Scientist: The target is a DUF4258 domain-containing protein from Cupriavidus.

Target sequence: MKIVISPAIAKKLVAKHGGIRDVEIRQAFANRVGQILVDDREEHASDPPTHWFCAKTDTGRMLKIVYVRRDDTIFLKTAYEPALPTVAFYRRMCLAGRS

Starting binder: EPAVRSMTAYKTTRDGDTTTYHYRVEDENGNEYFFRLRVRYDGDLARATLIADSEKGRSPFRSWRDAYEAFLAAQ

Structure prediction before any mutation:
Amino acid sequence: MKIVISPAIAKKLVAKHGGIRDVEIRQAFANRVGQILVDDREEHASDPPTHWFCAKTDTGRMLKIVYVRRDDTIFLKTAYEPALPTVAFYRRMCLAGRS
Amino acid sequence: EPAVRSMTAYKTTRDGDTTTYHYRVEDENGNEYFFRLRVRYDGDLARATLIADSEKGRSPFRSWRDAYEAFLAAQ
Repeated sequence: MKIVISPAIAKKLVAKHGGIRDVEIRQAFANRVGQILVDDREEHASDPPTHWFCAKTDTGRMLKIVYVRRDDTIFLKTAYEPALPTVAFYRRMCLAGRS
Repeated sequence: EPAVRSMTAYKTTRDGDTTTYHYRVEDENGNEYFFRLRVRYDGDLARATLIADSEKGRSPFRSWRDAYEAFLAAQ
């Protein structure tokens, strides 16, 4: 599966507080162990659905990755360090307790 | 548009591969809204849908993303 990070998005992510590099985003995709949340709107689906997950980089940095998918291609929309409540919610929904 | 004062996940129900999280939301004016995040687990995906349960079909949120981001901010 191909991961596309546009130059505009890459520049924005490097300029953010803390900075997030392409390699860290790709590590988060590779290290993902939880499920992927998909916004599956019932009322209107005019835009491609947003996907997101939380995963660690190789150095243990927790990232939230947000993207859209078209065919076999992933288009990154944004990435950032999630707040602790976001991490807790993701863990409840997409990691432990799923049975 | 009034701010969310509280948002409480008061019930979770499961039916097969679907788990539904039931929320009660109170805004700063004391208005109360109910909605569900219905999540269908499908392999690696958790497909989430917002369903408004308040009378008149209203919700202070346009999507499940907005609703749950407000929930996270209220924590």

All structures and outcomes here come from comparing computed models, not from measurements.

The first step is A48S. Binder A48, in strand 4, makes backbone hydrogen bonds with target V38 and D40. What does serine do?

Colleague: Computed binding goes down, so the starting design remains the incumbent. Serine keeps the strand pairing and adds a hydrogen bond to the backbone of target V38. That bond may not repay the cost of stripping water from the hydroxyl.

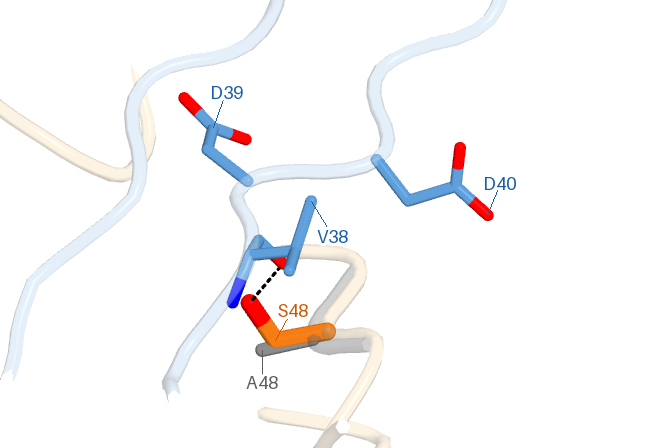
A48S beside target V38, D39 and D40, with the old side chain gray, the new one orange and target residues blue. In every panel, a dashed line is a polar contact in that particular model; only those that persist from model to model count as bonds in the text.

Scientist: And I51R? Binder I51, further along that strand, has no consistent contact with the target.

Colleague: Computed binding is about level, and the mutation is not kept. Arginine forms a salt bridge with target E42, as does binder R65 with target D39, but binder Y68 stops resting against target W52. Gains and losses may cancel.

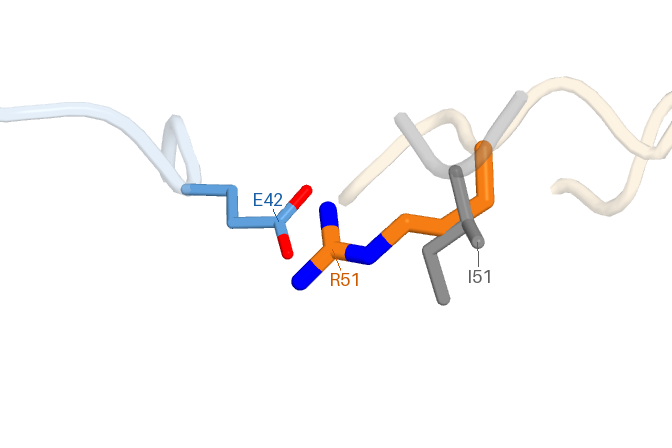
I51R with target E42.

Scientist: In strand 2, binder Y21 lies against target R92 and M93. How does Y21L fare?

Colleague: It outperforms in silico and becomes the incumbent. Leucine settles against target F89 and M93, and binder T19 also reaches that methionine. A compact, nonpolar side chain probably suits this greasy helix face better than tyrosine.

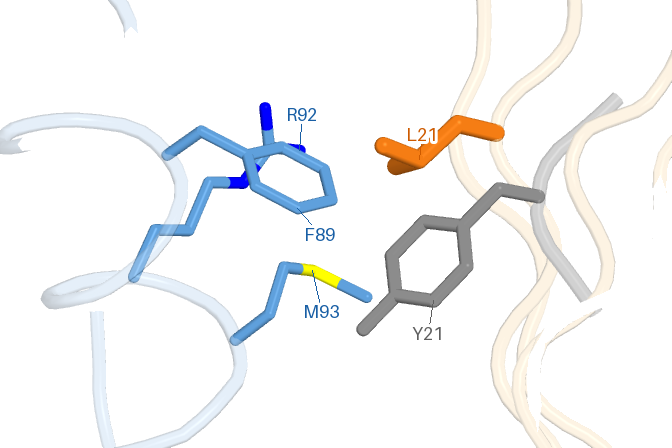
Y21L with target F89, R92 and M93.

Scientist: Next is A46W/W64E. Binder A46 pairs with the backbone of target I36 and V38 and touches L37, while binder W64, in the helix, contacts target D39 and R41.

Colleague: The calculation strongly disfavors the pair, and finds no reliable placement for the binder. Tryptophan may be too large for the paired strands, but this step cannot separate the mutations.

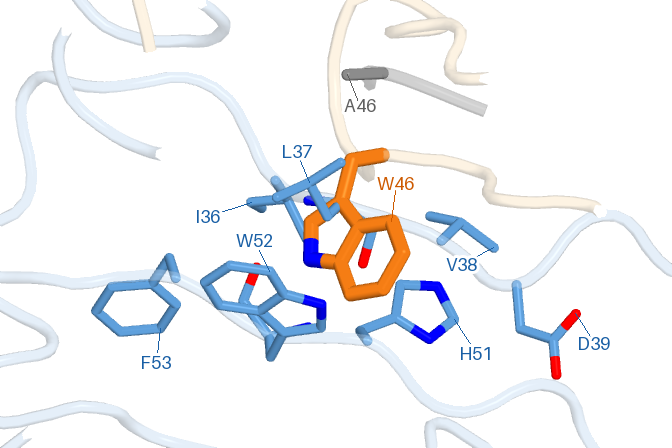
A46W laid onto the earlier design's pose, near target I36, L37, V38 and W52.

Scientist: What about Y10Q/R65H/L72V? Binder Y10 in strand 1 has no regular partner. In the binder's helix, R65 grazes target R41, and L72 meets target W52 and F89.

Colleague: This is expected to be a stronger binder, and all three mutations carry forward. Valine touches target T86 as well as W52 and F89, while binder Q10 and H65 make no lasting contact. Valine may fit better, or removing a positive charge near target R41 may help, but neither effect is isolated.

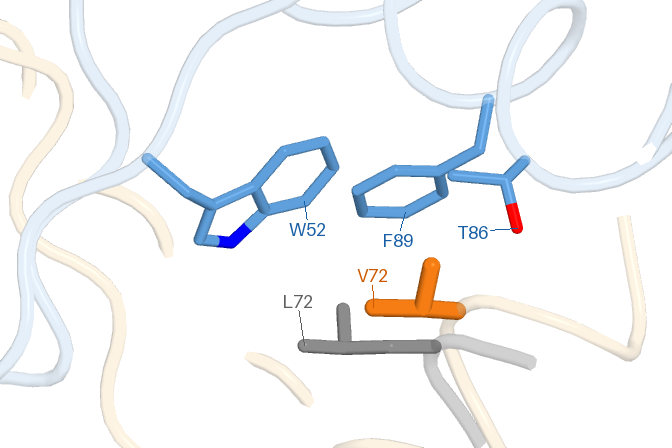
L72V with target W52, T86 and F89.

Scientist: Take T12R/F71Y. Binder T12, in strand 1, hydrogen-bonds to target R92, and binder F71, in the helix, does not engage the target.

Colleague: It underperforms the incumbent in silico. The new arginine puts a positive charge beside target R92, so repulsion in place of a hydrogen bond is a likely cause. Binder Y71 finds no partner, and contacts with the target's D39 to R41 stretch are lost too.

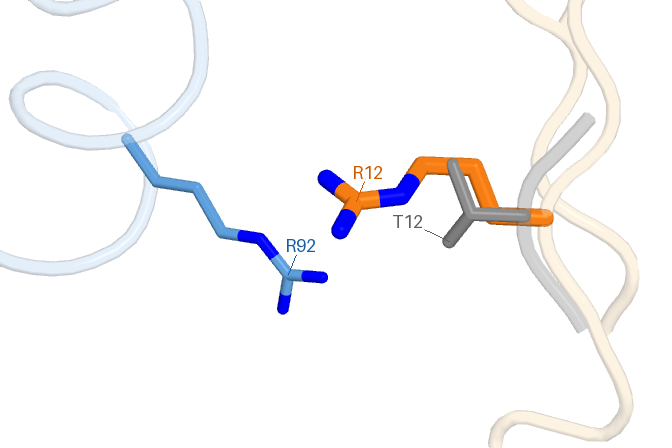
T12R with target R92.

Scientist: L45E/I51E changes strand 4, where binder L45 lies across target I36 and V38 and binder I51 is unengaged. What happens?

Colleague: Computed binding drops. Binder E45 still touches target V38 but loses I36, and binder E51 picks up nothing stable. A carboxylate is probably a poor cover for those nonpolar side chains, though either mutation could contribute.

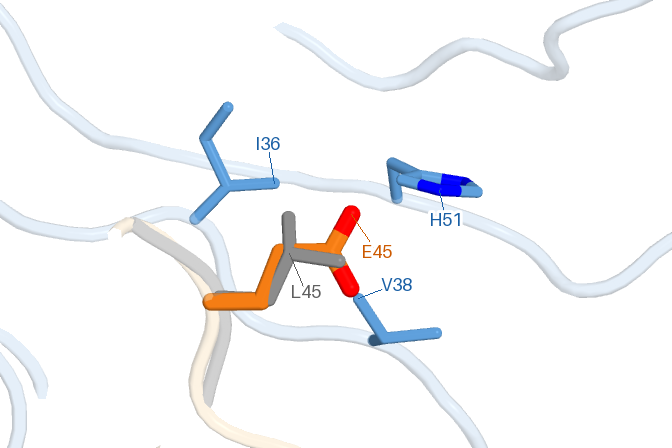
L45E with target I36, V38 and H51.

Scientist: Then R14H/A46I. Binder R14, in strand 1, touches target S99, and binder A46 sits in the strand pairing against target L37.

Colleague: The variant is expected to be a much weaker binder. Histidine loses the contact. Isoleucine keeps the backbone bonds and reaches target Q35, L37 and C94, but binder L21 leaves target M93 and binder L37 leaves target F89. Extra bulk at position 46 may wedge the surfaces apart. That would fit A46W too, although neither mutation appears alone.

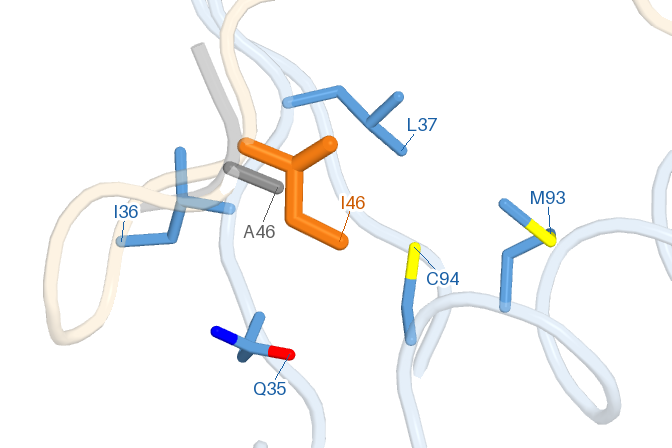
A46I with target Q35, I36, L37, M93 and C94.

Scientist: How about R47N/I51V? In strand 4, binder R47 leans on target D40, while binder I51 has no fixed partner.

Colleague: It underperforms badly in silico. The binding arrangement becomes too uncertain to read contacts from. Losing a long, positive side chain beside the acidic target D40 could matter, but valine's part is unknown.

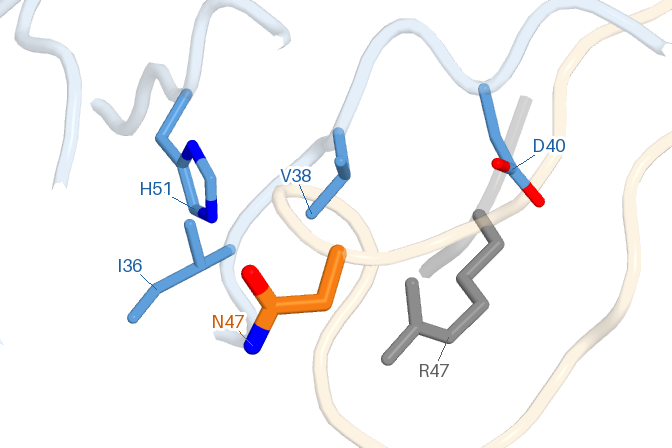
R47N laid onto the earlier design's pose, near target I36, V38, D40 and H51.

Scientist: Consider R47Q/A48V/V72A. Binder R47 contacts target D40, binder A48 pairs with target V38 and D40, and binder V72 touches target W52, T86 and F89.

Colleague: The calculation disfavors it. The new valine preserves the backbone bonds, but glutamine only brushes target V38, and alanine hardly reaches target A83 and T86. The shorter side chains at 47 and 72 plausibly give up useful packing, though the blame cannot be divided here.

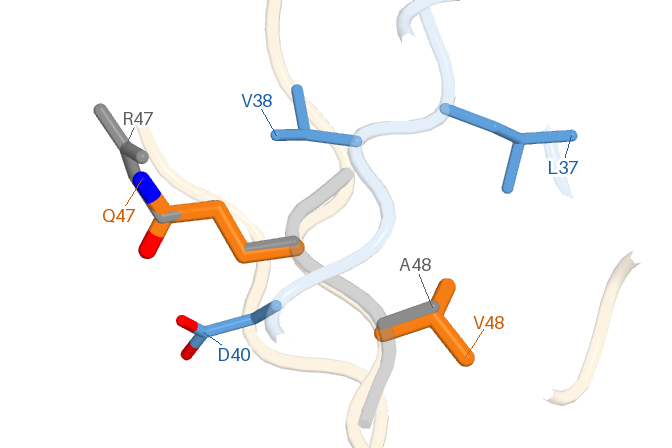
A48V and R47Q with target L37, V38 and D40.

Scientist: And A48V alone, at that same pairing with target V38 and D40?

Colleague: Computed binding falls here too. The backbone bonds survive, but the binder's helix changes its contacts, with Y68 and V72 both letting go of target W52. Together with the serine result, this suggests that position 48 has room for little more than a methyl group.

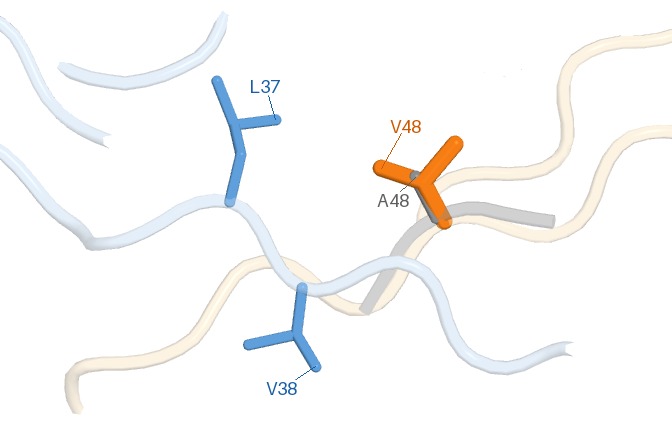
A48V with target L37 and V38.

Scientist: Now Y41E/L45F/Y68L. Binder Y41, in strand 3, contacts target Q35, M93 and R98 and hydrogen-bonds to the M93 backbone. Binder L45 covers target I36 and V38, and binder Y68 hydrogen-bonds to target W52.

Colleague: A weaker binder is expected. Glutamate makes only a hydrogen bond to target Q35, and binder L68 scarcely meets target W52. Phenylalanine still covers target I36 and V38 and adds a backbone bond to Q35. Losing the tyrosines' contacts seems the likeliest cost.

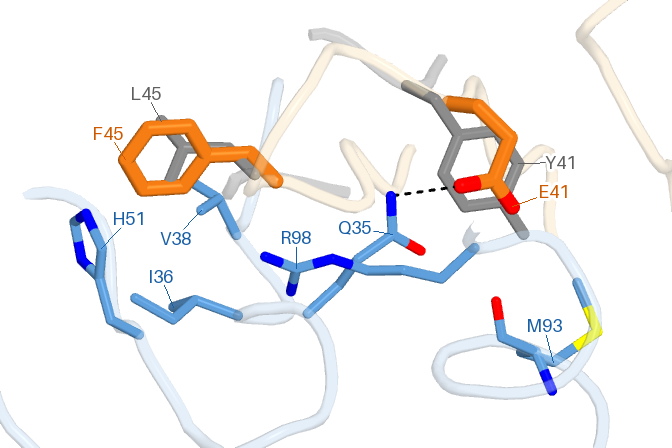
L45F and Y41E with target Q35, I36, V38, M93 and R98.

Scientist: At the binder's C terminus, Q75 touches target F89 and hydrogen-bonds to R92. What does Q75K do?

Colleague: Computed binding hardly moves, and the incumbent stays. Lysine holds no stable contact, and binder V72 loses target T86. The glutamine's interactions seem to be worth little, perhaps because chain ends tend to be mobile.

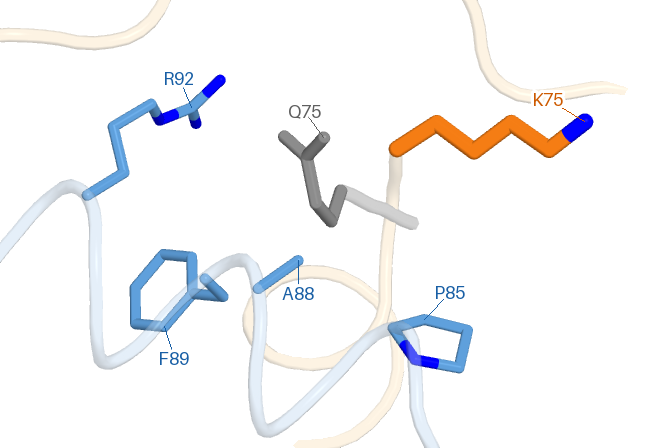
Q75K with target P85, A88, F89 and R92.

Scientist: What of L21V/R38L? Binder L21 rests on target M93, and binder R38, in strand 3, forms a salt bridge with target E42.

Colleague: The pair underperforms in silico. Valine still reaches target M93, but leucine cannot replace the salt bridge. The lost charge pairing, the shorter reach at position 21, or both could be responsible.

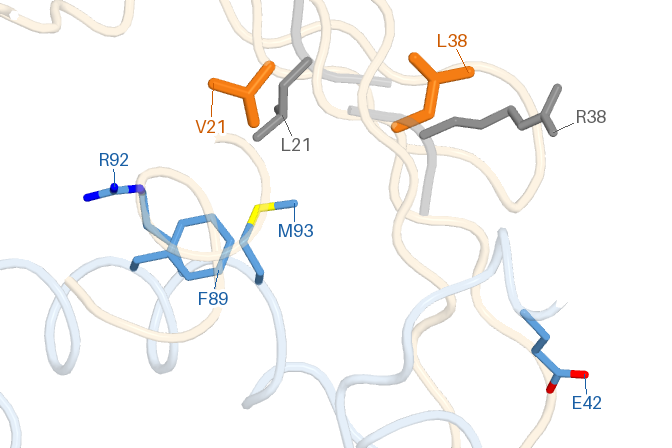
L21V and R38L with target E42, F89, R92 and M93.

Scientist: The next step is W64E/A74M. Binder W64 lies against target D39 and R41, and binder A74, in the loop after the helix, has no regular contact.

Colleague: Computed binding goes up sharply, making this the incumbent. Yet glutamate only skims target R41, methionine only skims target P85, and binder Q75 loses target F89 and R92. The contacts do not explain the gain. Glutamate may suit the nearby arginine, but neither mutation can take sole credit. It does make A46W the likelier culprit in A46W/W64E.

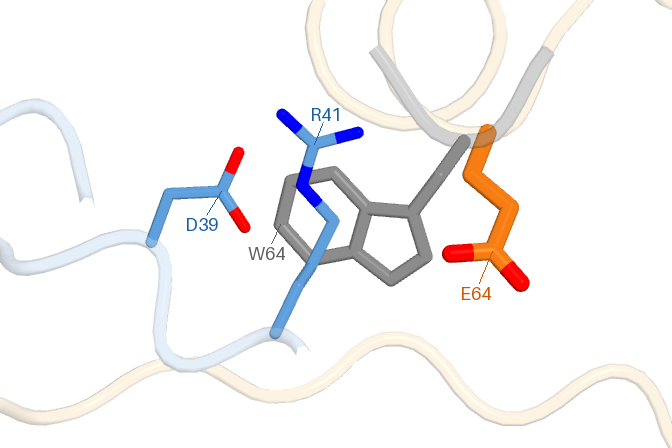
W64E with target D39 and R41.

Scientist: Then comes A48P/E64W. Binder A48 pairs with the backbone of target V38 and D40, and binder E64 lightly touches target R41.

Colleague: This is heavily disfavored by the calculation, and the binder shifts on the target. Proline loses the backbone bonds and lies against target L37 and M93, while tryptophan spreads over target L37, V38, D39, W52 and F89. Proline has no amide hydrogen to donate, so it probably breaks the strand pairing, though undoing W64E may cost something as well.

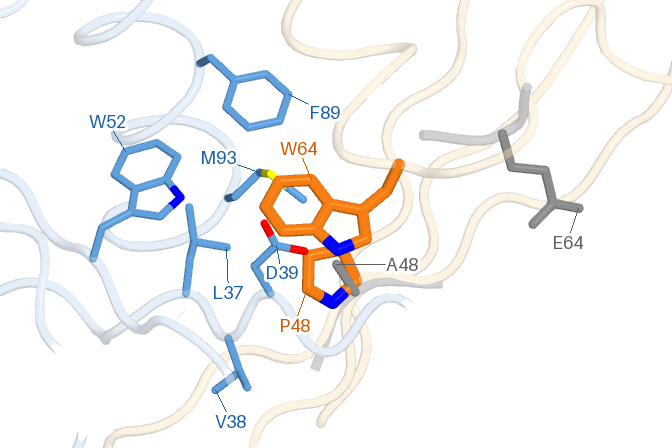
E64W and A48P, with the old binder laid onto the new pose, near target L37, V38, D39, W52, F89 and M93.

Scientist: How does R14Y/L37Y/L45H do? Binder R14 has no steady partner in this incumbent, binder L37 in strand 3 touches target F89, and binder L45 covers target I36 and V38.

Colleague: It is expected to be a far weaker binder. The mutated positions keep the same partners, but the binder moves, losing contacts from its R47 to target D40 and from its Y68 and V72 to target W52. Bulkier, more polar rings may fit these nonpolar sites less well than leucine.

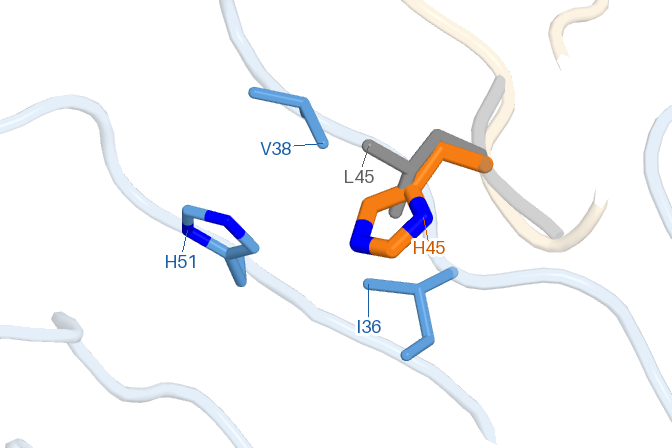
L45H with target I36, V38 and H51.

Scientist: And Y41F? Binder Y41 sits against target Q35 and M93 and hydrogen-bonds to that methionine's backbone.

Colleague: Computed binding falls steeply. Phenylalanine keeps the ring contacts but lacks the hydroxyl, and the hydrogen bond disappears. Since this is the only mutation, that bond is probably an important anchor.

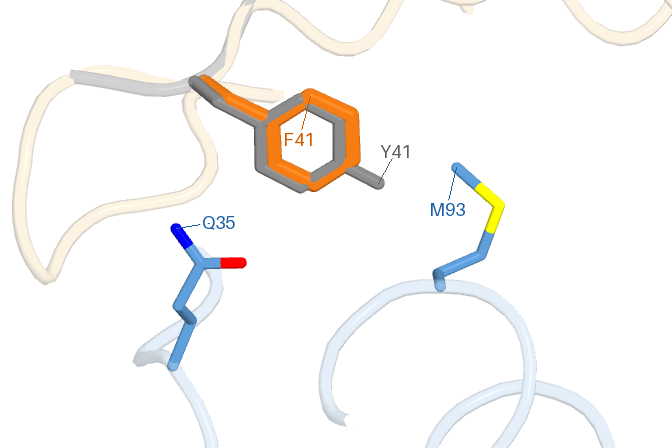
Y41F with target Q35 and M93.

Scientist: Which design comes out best overall?

Colleague: The one carrying Y10Q/Y21L/W64E/R65H/L72V/A74M. It far outperforms the start in silico, and its interface is predicted with confidence.

Final binder: EPAVRSMTAQKTTRDGDTTTLHYRVEDENGNEYFFRLRVRYDGDLARATLIADSEKGRSPFRSEHDAYEAFVAMQ

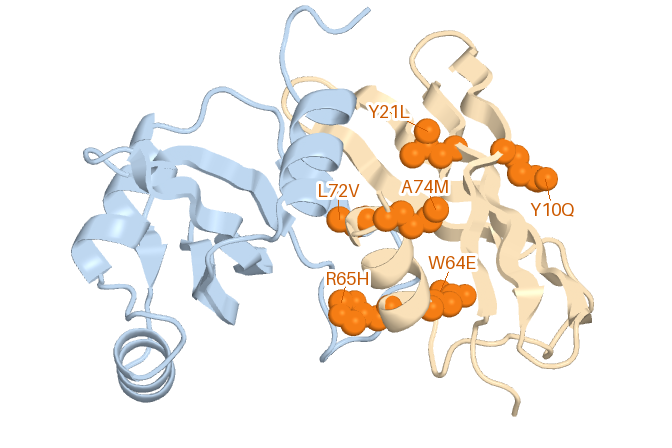
The final complex, with the target pale blue, the binder pale orange and side chains that differ from the start as orange spheres.

Scientist: So what does this target want from a binder?

Colleague: The predictions favor an edge strand in which binder D44, A46 and A48 pair with the backbone of target I36, V38 and D40. Alanine is preferred at 48, and probably at 46. Around them, the favored design has nonpolar L45 over target I36 and V38, long, positive R47 beside target D40, and acidic D44 bridging to target R32.

They also favor medium-sized nonpolar side chains, binder L21, L37, V39 and V72, around target F89 and M93. Tyrosine at binder 41 has the clearest support, with its hydroxyl reaching the target M93 backbone. In the binder's helix, Y68 hydrogen-bonds to target W52, and E69, never varied, bridges to target K64. Binder E64 and M74 are favored as a pair.

The predictions argue against serine, valine or proline at binder 48 and against removing the hydroxyl at 41. Less certainly, since those mutations come in combinations, they disfavor bulk at 46, polar side chains at 45, shortening 47, and a positive charge at 12 facing target R92.